Researcher: The target is an HPr family phosphocarrier protein from Alphaproteobacteria, with this sequence: MPRREVNIVNSRGLHARASAKFVNLVSELPAGVEVRVAKDGYEAAGGSILGLMMLGAAKGDTVEIVVEGPDADTVLDELYVLVRDGFGED

The starting design is a 66-residue minibinder: PTDAEIAQRVKDFIMPRVAGARTRAELSRRFNRAALDFILNPMPDEEDAVVSRALIGLYRRLVGGQ

Co-folded model of the target and the binder:
């Protein structure tokens, strides 16, 4: 089951807009792909904007992205890059 | 706009889109979609924290009756 840790680098972390960008990418994935995000022993579904925001991930925190399903390695890489790049924010 | 005005905008956008949901699972799916649609429209960065709190609070009221 592909998984990868990534640091939160954007100043606002997993706030509403950043979480929405993550969820939007997840919503475009084919059926059968499951995404989860974990922080400090808590886990949220990657398609749940409320779950992502409630993780409370801030700049400097580390989260783990977990992907199951078809093309999981490719999906993980896409999600990793989105987070690594700070959701396109400064 | 005041925090109350922002929260009302969130409620006014969300409530019609979740109307008629018959299960908690369907409510959550519709809420998630509606919240996403609201947030992907341009908004000032300073409103983000207020929007986040408003969404969480509204969802809790819808599923918990609180």
């Amino acid at each position: 089951m592909p998984r990868r840790e990534v640091n939160i680098v954007n100043s606002r972390g997993l706030h509403a807009r950043a979480s929405a960008k993550f969820v939007n990418l997840v919503s475009e994935l084919p059926a059968g792909v499951e995404v989860r995000v974990a922080k400090d022993g808590y886990e949220a579904a990657g398609g749940s904007i409320l779950g992502l925001m409630m993780l409370g991930a801030a700049k400097g925190d580390t989260v783990e992205i977990v992907v199951e399903g078809p093309d999981a390695d490719t999906v993980l890489d896409e999600l990793y890059v989105l987070v690594r790049d700070g959701f396109g924010e400064d | 706009p005041t925090d109350a005005e922002i929260a009302q905008r969130v409620k006014d956008f969300i409530m019609p889109r979740v109307a008629g949901a018959r299960t908690r699972a369907e409510l959550s799916r519709r809420f998630n979609r509606a919240a996403l649609d609201f947030i992907l429209n341009p908004m000032p960065d300073e409103e983000d924290a207020v929007v986040s709190r408003a969404l969480i609070g509204l969802y809790r009221r819808l599923v918990g009756g609180q």

What site does it cover?

Modeller: A largely hydrophobic helical surface including target Ala16, Ala20, Val23, Ile49 and Leu50, bordered by polar Arg12, His15 and Arg17. The binder meets it with helix 2, helix 3 and the loop between them. All structures here are computed, so every effect on binding is a prediction rather than a measurement. Each variant is compared with the template, meaning the best design so far.

Researcher: Would D45E make a stronger or a weaker candidate?

Modeller: Neither; it is predicted to be equivalent, so the template stays. In the binder's loop, Asp45 forms salt bridges with target Arg12 and Arg17. The longer glutamate loses them and sits near the like-charged target Glu89, at no apparent cost.

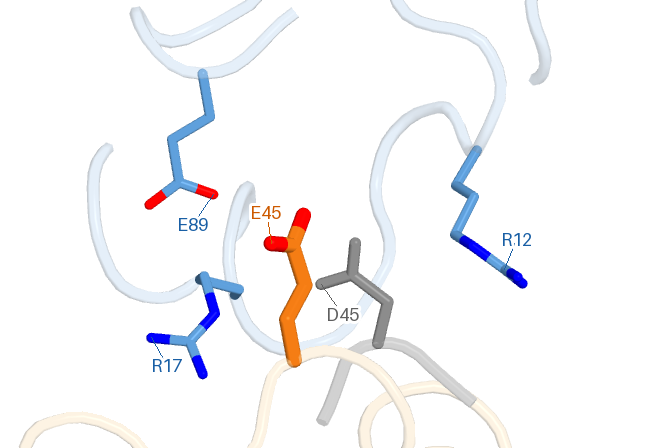
D45E with target Arg12, Arg17 and Glu89; the old side chain is gray, the new one orange and the target's residues blue. Dashes in these pictures mark polar contacts in a single prediction; the text follows the consensus of the predictions, so the two can differ.

Researcher: How does I39V with S52T fare?

Modeller: It fares better in the predictions and becomes the template. On binder helix 2, the smaller Val39 keeps target Ala16 and Ile49 but gives up packing against Arg17 and Ala20. On helix 3, Thr52 retains serine's hydrogen bond to the target's Ala16 backbone and adds contact with Met53, plausibly through its extra methyl group. Either mutation could be responsible.

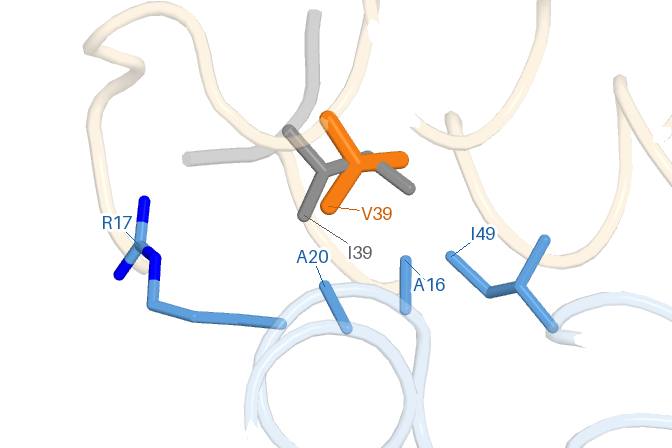
I39V with target Ala16, Arg17, Ala20 and Ile49.

Researcher: Does N32Y with D45G make the binder stick better?

Modeller: No, predicted binding is far worse. Asn32, on binder helix 2, hydrogen-bonds to target Ser48 and the backbone of Gly47, Ile49 and Leu50. Tyrosine may not fit there, while glycine removes a loop salt bridge and adds flexibility. The variant cannot be placed reliably on the target, so both explanations are tentative.

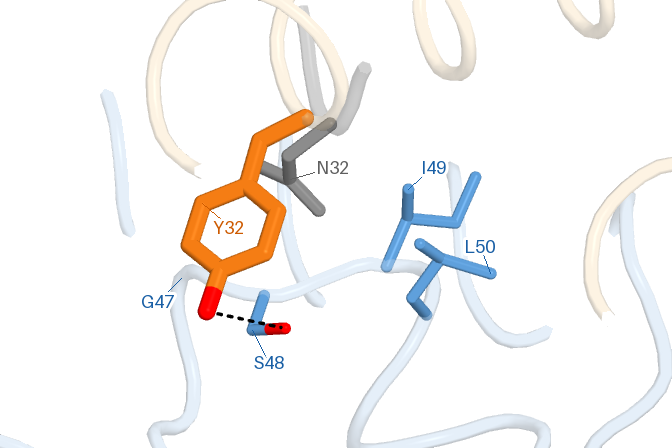
N32Y with target Gly47, Ser48, Ile49 and Leu50.

Researcher: Is N32A with E46Q stronger or weaker?

Modeller: Neither, by prediction, and it isn't kept. Binder Ala32 cannot make asparagine's side-chain hydrogen bonds and only grazes the target, while loop position 46 has no lasting contact before or after. Some loop bonds to target Arg12 and Arg17 also disappear. Asparagine's network therefore looks dispensable.

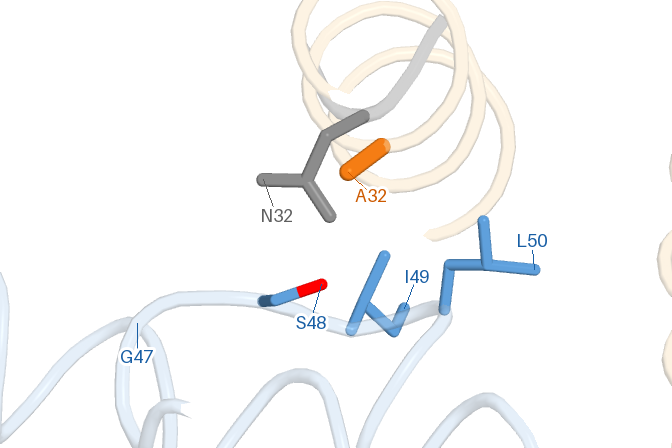
N32A with target Gly47, Ser48, Ile49 and Leu50.

Researcher: How does D45P compare with the template?

Modeller: It is predicted to fare about equally, so aspartate stays. Proline keeps the backbone hydrogen bond to target Arg12 but loses the salt bridge to Arg17, and binder Asp48 loses its bond to the target's Ala16 backbone. The binder apparently needs no charge at 45.

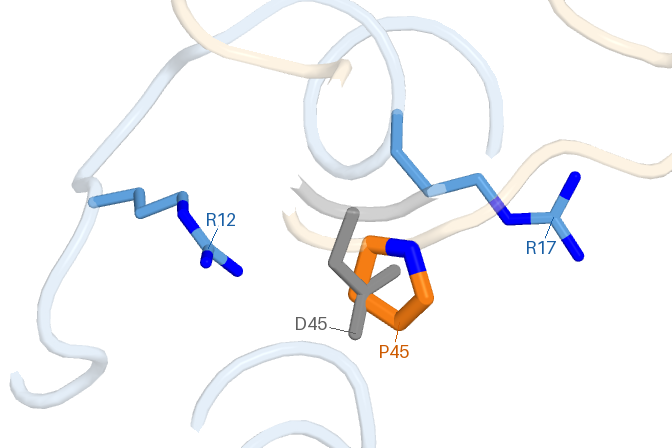
D45P with target Arg12 and Arg17.

Researcher: Does N32W with D48Q improve binding?

Modeller: No, computed binding is much worse. Asp48, on binder helix 3, hydrogen-bonds to target His15 and the backbone of Ala16 and Arg17. Glutamine might be too long for that arrangement, or tryptophan too bulky at 32. No dependable bound structure emerges, and the two effects can't be separated.

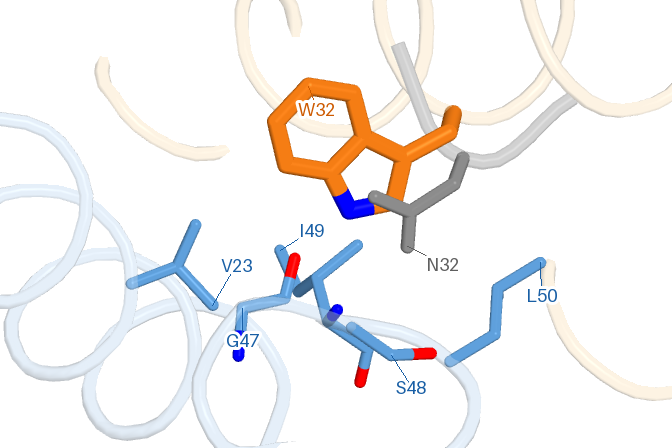
N32W with target Val23, Gly47, Ser48, Ile49 and Leu50.

Researcher: Would A35W with M43E be stronger or weaker?

Modeller: Far weaker, the prediction suggests. Ala35, on binder helix 2, just brushes target Ile49, and the loop's Met43 bonds through its backbone to target Arg17. Tryptophan could wedge the proteins apart, although the new charge may also matter. The variant's position is too uncertain to describe new contacts.

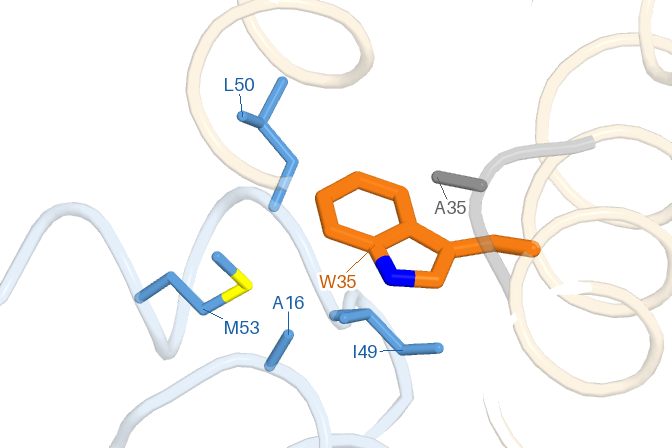
A35W with target Ala16, Ile49, Leu50 and Met53.

Researcher: How does P44K fare?

Modeller: Better, as modelled, and it is carried forward. Proline and lysine alike only skim target Arg17. Elsewhere, binder Val39 gains a backbone hydrogen bond to that arginine and binder Met43 and Asp48 settle against target Ala16, while binder Asn32 loses its bond to target Gly47. Removing proline's constraint may let the loop sit more comfortably.

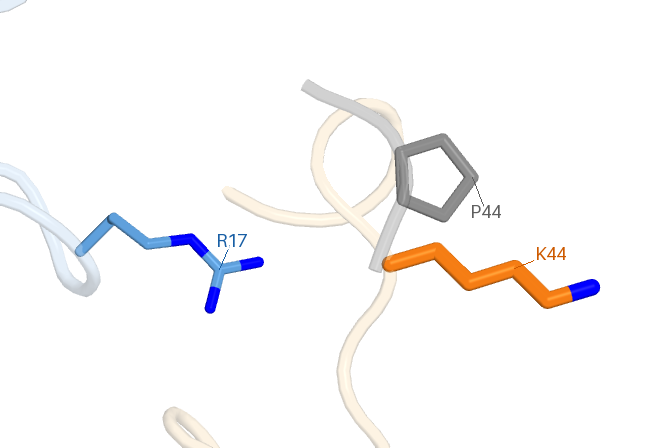
P44K with target Arg17.

Researcher: Does N32F with D45E help it stick?

Modeller: No, it is predicted to bind far worse. Binder Phe32 rests against target Ser48 and Leu50 without asparagine's hydrogen bonds. Binder Glu45 trades the salt bridge with target Arg17 for a backbone bond to Arg12. Since D45E and alanine at 32 are each tolerated on earlier templates, the ring's bulk is the likelier cause.

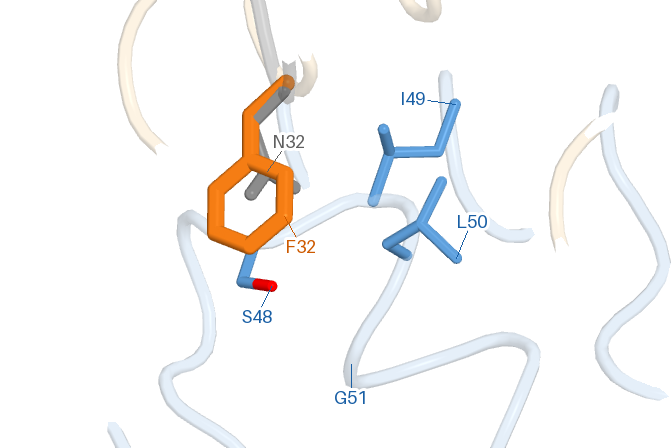
N32F with target Ser48, Ile49, Leu50 and Gly51.

Researcher: Is P42E a stronger or a weaker candidate?

Modeller: Far stronger by prediction, and it becomes the template. Neither residue makes steady contact with the target, but binder Val39 and Leu40 now lie against target Ala20. Position 42 is in helix 2, and proline lacks the amide hydrogen that helices use for bonding, so replacing it may improve the helix's shape.

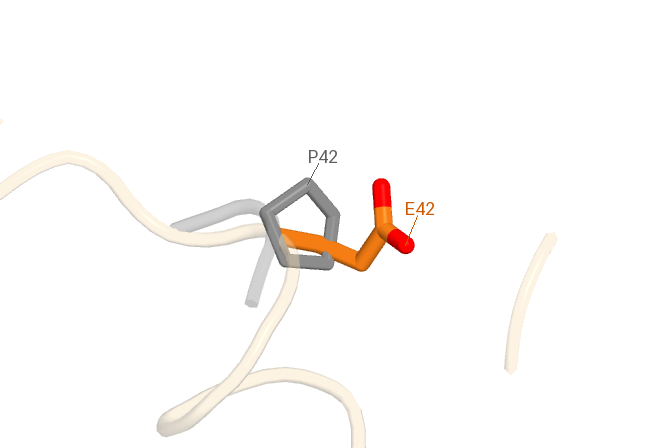
P42E, with no target residue close enough to be drawn.

Researcher: How does F31W with A35I do?

Modeller: It fares far worse in the predictions. On binder helix 2, Phe31 leans on target Leu50, a contact tryptophan loses. Binder Ile35 presses against target Ile49 and Leu50, but binder Asn32 loses bonds to target Ser48 and Leu50, and binder Leu36 leaves target Ile49. Added bulk at either position may displace its neighbours.

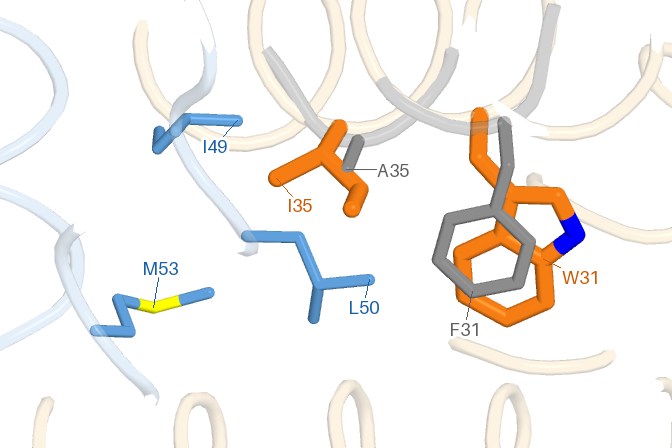
A35I and F31W with target Ile49, Leu50 and Met53.

Researcher: Does V39T make it stick better?

Modeller: No, expected binding drops sharply. Threonine still touches target Ala16, Ala20 and Ile49, but puts a hydroxyl where valine has a methyl. Burying that polar group among nonpolar side chains is probably costly, and nearby hydrogen bonds and salt bridges also rearrange.

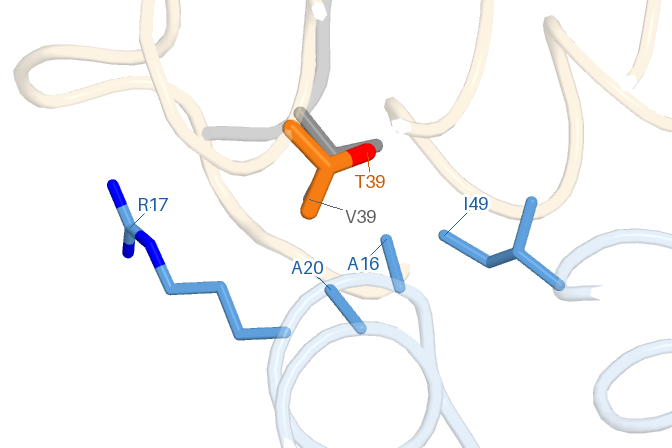
V39T with target Ala16, Arg17, Ala20 and Ile49.

Researcher: Would D48S with G64L be stronger or weaker?

Modeller: Stronger, as computed, and both mutations join the template. Binder Ser48 keeps aspartate's hydrogen bonds to target His15 and the Arg17 backbone, though not to Ala16. Binder Leu64 lightly meets target Met54, where glycine has no steady contact. A neutral serine may be easier to bury, and leucine may stabilize helix 3, but neither is tested alone.

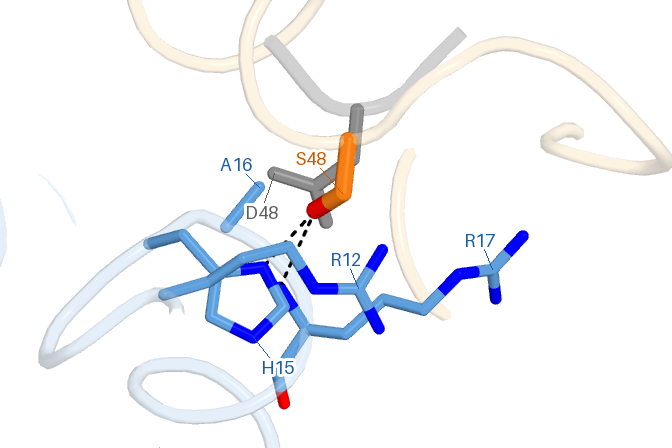
D48S with target Arg12, His15, Ala16 and Arg17.

Researcher: How does K44M fare against that template?

Modeller: About equally in the predictions, so lysine stays. Position 44 loses the backbone hydrogen bond it now makes to target Arg17, while binder Val39 and Met43 gain such bonds. That arginine seems able to switch partners.

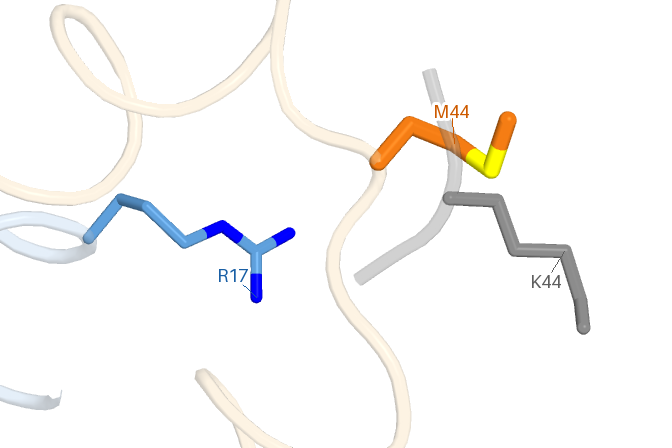
K44M with target Arg17.

Researcher: Does M43A improve binding?

Modeller: No, predicted binding stays roughly where it is, and the template is unchanged. Methionine's packing against target Arg17 gives way to a backbone hydrogen bond from alanine, and binder Asp45 gains a salt bridge with target Arg12. The loop may compensate by rearranging.

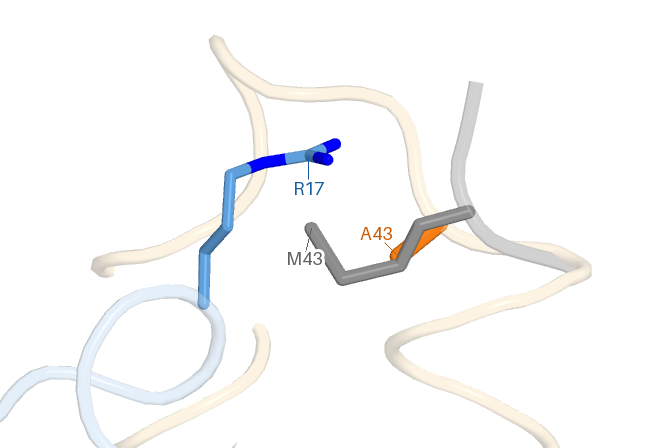
M43A with target Arg17.

Researcher: Is V39L stronger or weaker?

Modeller: Much weaker, the prediction indicates. Leucine still reaches target Ala16, Ala20 and Ile49, but binder Leu36 loses its packing with target Ile49, as does binder Ser48 with target His15. Its longer, differently branched side chain may disturb the surrounding fit.

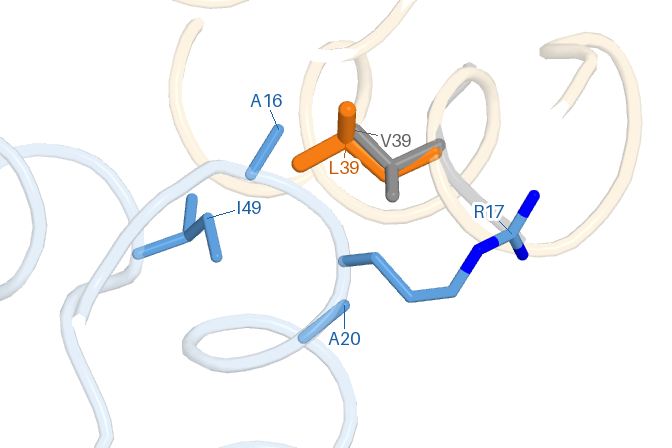
V39L with target Ala16, Arg17, Ala20 and Ile49.

Researcher: How does T52E fare?

Modeller: About equally, as modelled, so threonine stays. Glutamate keeps contact with target Met53, adds packing against His15 and forms a salt bridge with Arg12, but loses the bond to the Ala16 backbone. Binder Ser48 also loses its bond to target His15. The gains and losses may cancel.

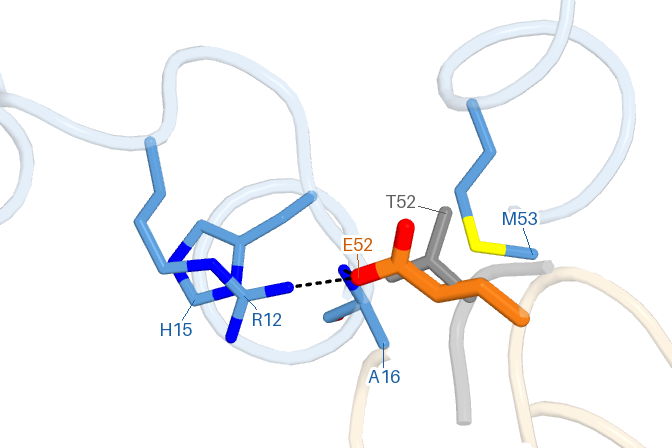
T52E with target Arg12, His15, Ala16 and Met53.

Researcher: Which design is best overall?

Modeller: The one carrying I39V, P42E, P44K, D48S, S52T and G64L. It is predicted to bind far better than the start, with a confidently modelled interface. Its sequence is: PTDAEIAQRVKDFIMPRVAGARTRAELSRRFNRAALDFVLNEMKDEESAVVTRALIGLYRRLVLGQ

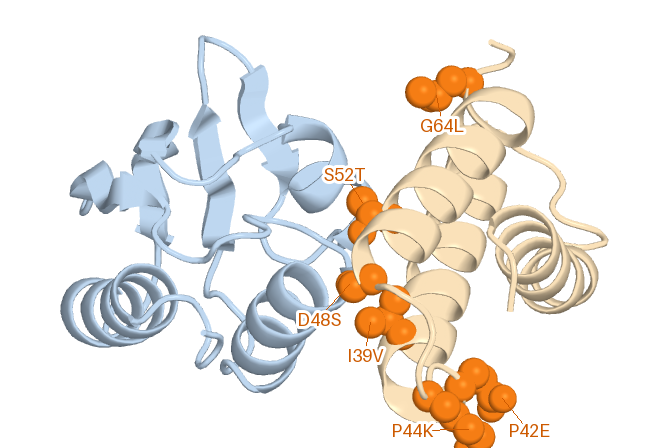
The final complex, with the target pale blue, the binder pale orange and side chains that differ from the start as orange spheres.

Researcher: What does this target want from a binder?

Modeller: The predictions favor a closely fitted hydrophobic face. Binder Phe31, Leu36, Val39 and Leu40 cover target Ala16, Ala20, Val23, Ile49 and Leu50, while binder Leu55, Ile56, Tyr59 and Arg60 cover target Met53 and Met54, though most of these positions are never varied. Position 39 does best with compact, nonpolar valine, and poorly with threonine or leucine.

At the polar edge, the favored design has small hydroxyl side chains at binder 48 and 52, bonding to target His15 and the backbone of Ala16 and Arg17. Replacing the prolines at binder 42 and 44 helps, whereas loop positions 43 and 45 tolerate change, even proline at 45, and salt bridges from 45 or 52 bring no clear advantage. The predictions also favor keeping binder 32 small, as asparagine or alanine, and retaining Phe31 and Ala35. Avoid aromatics at 32 and extra bulk at 35: every such variant does far worse, although each carries a second mutation.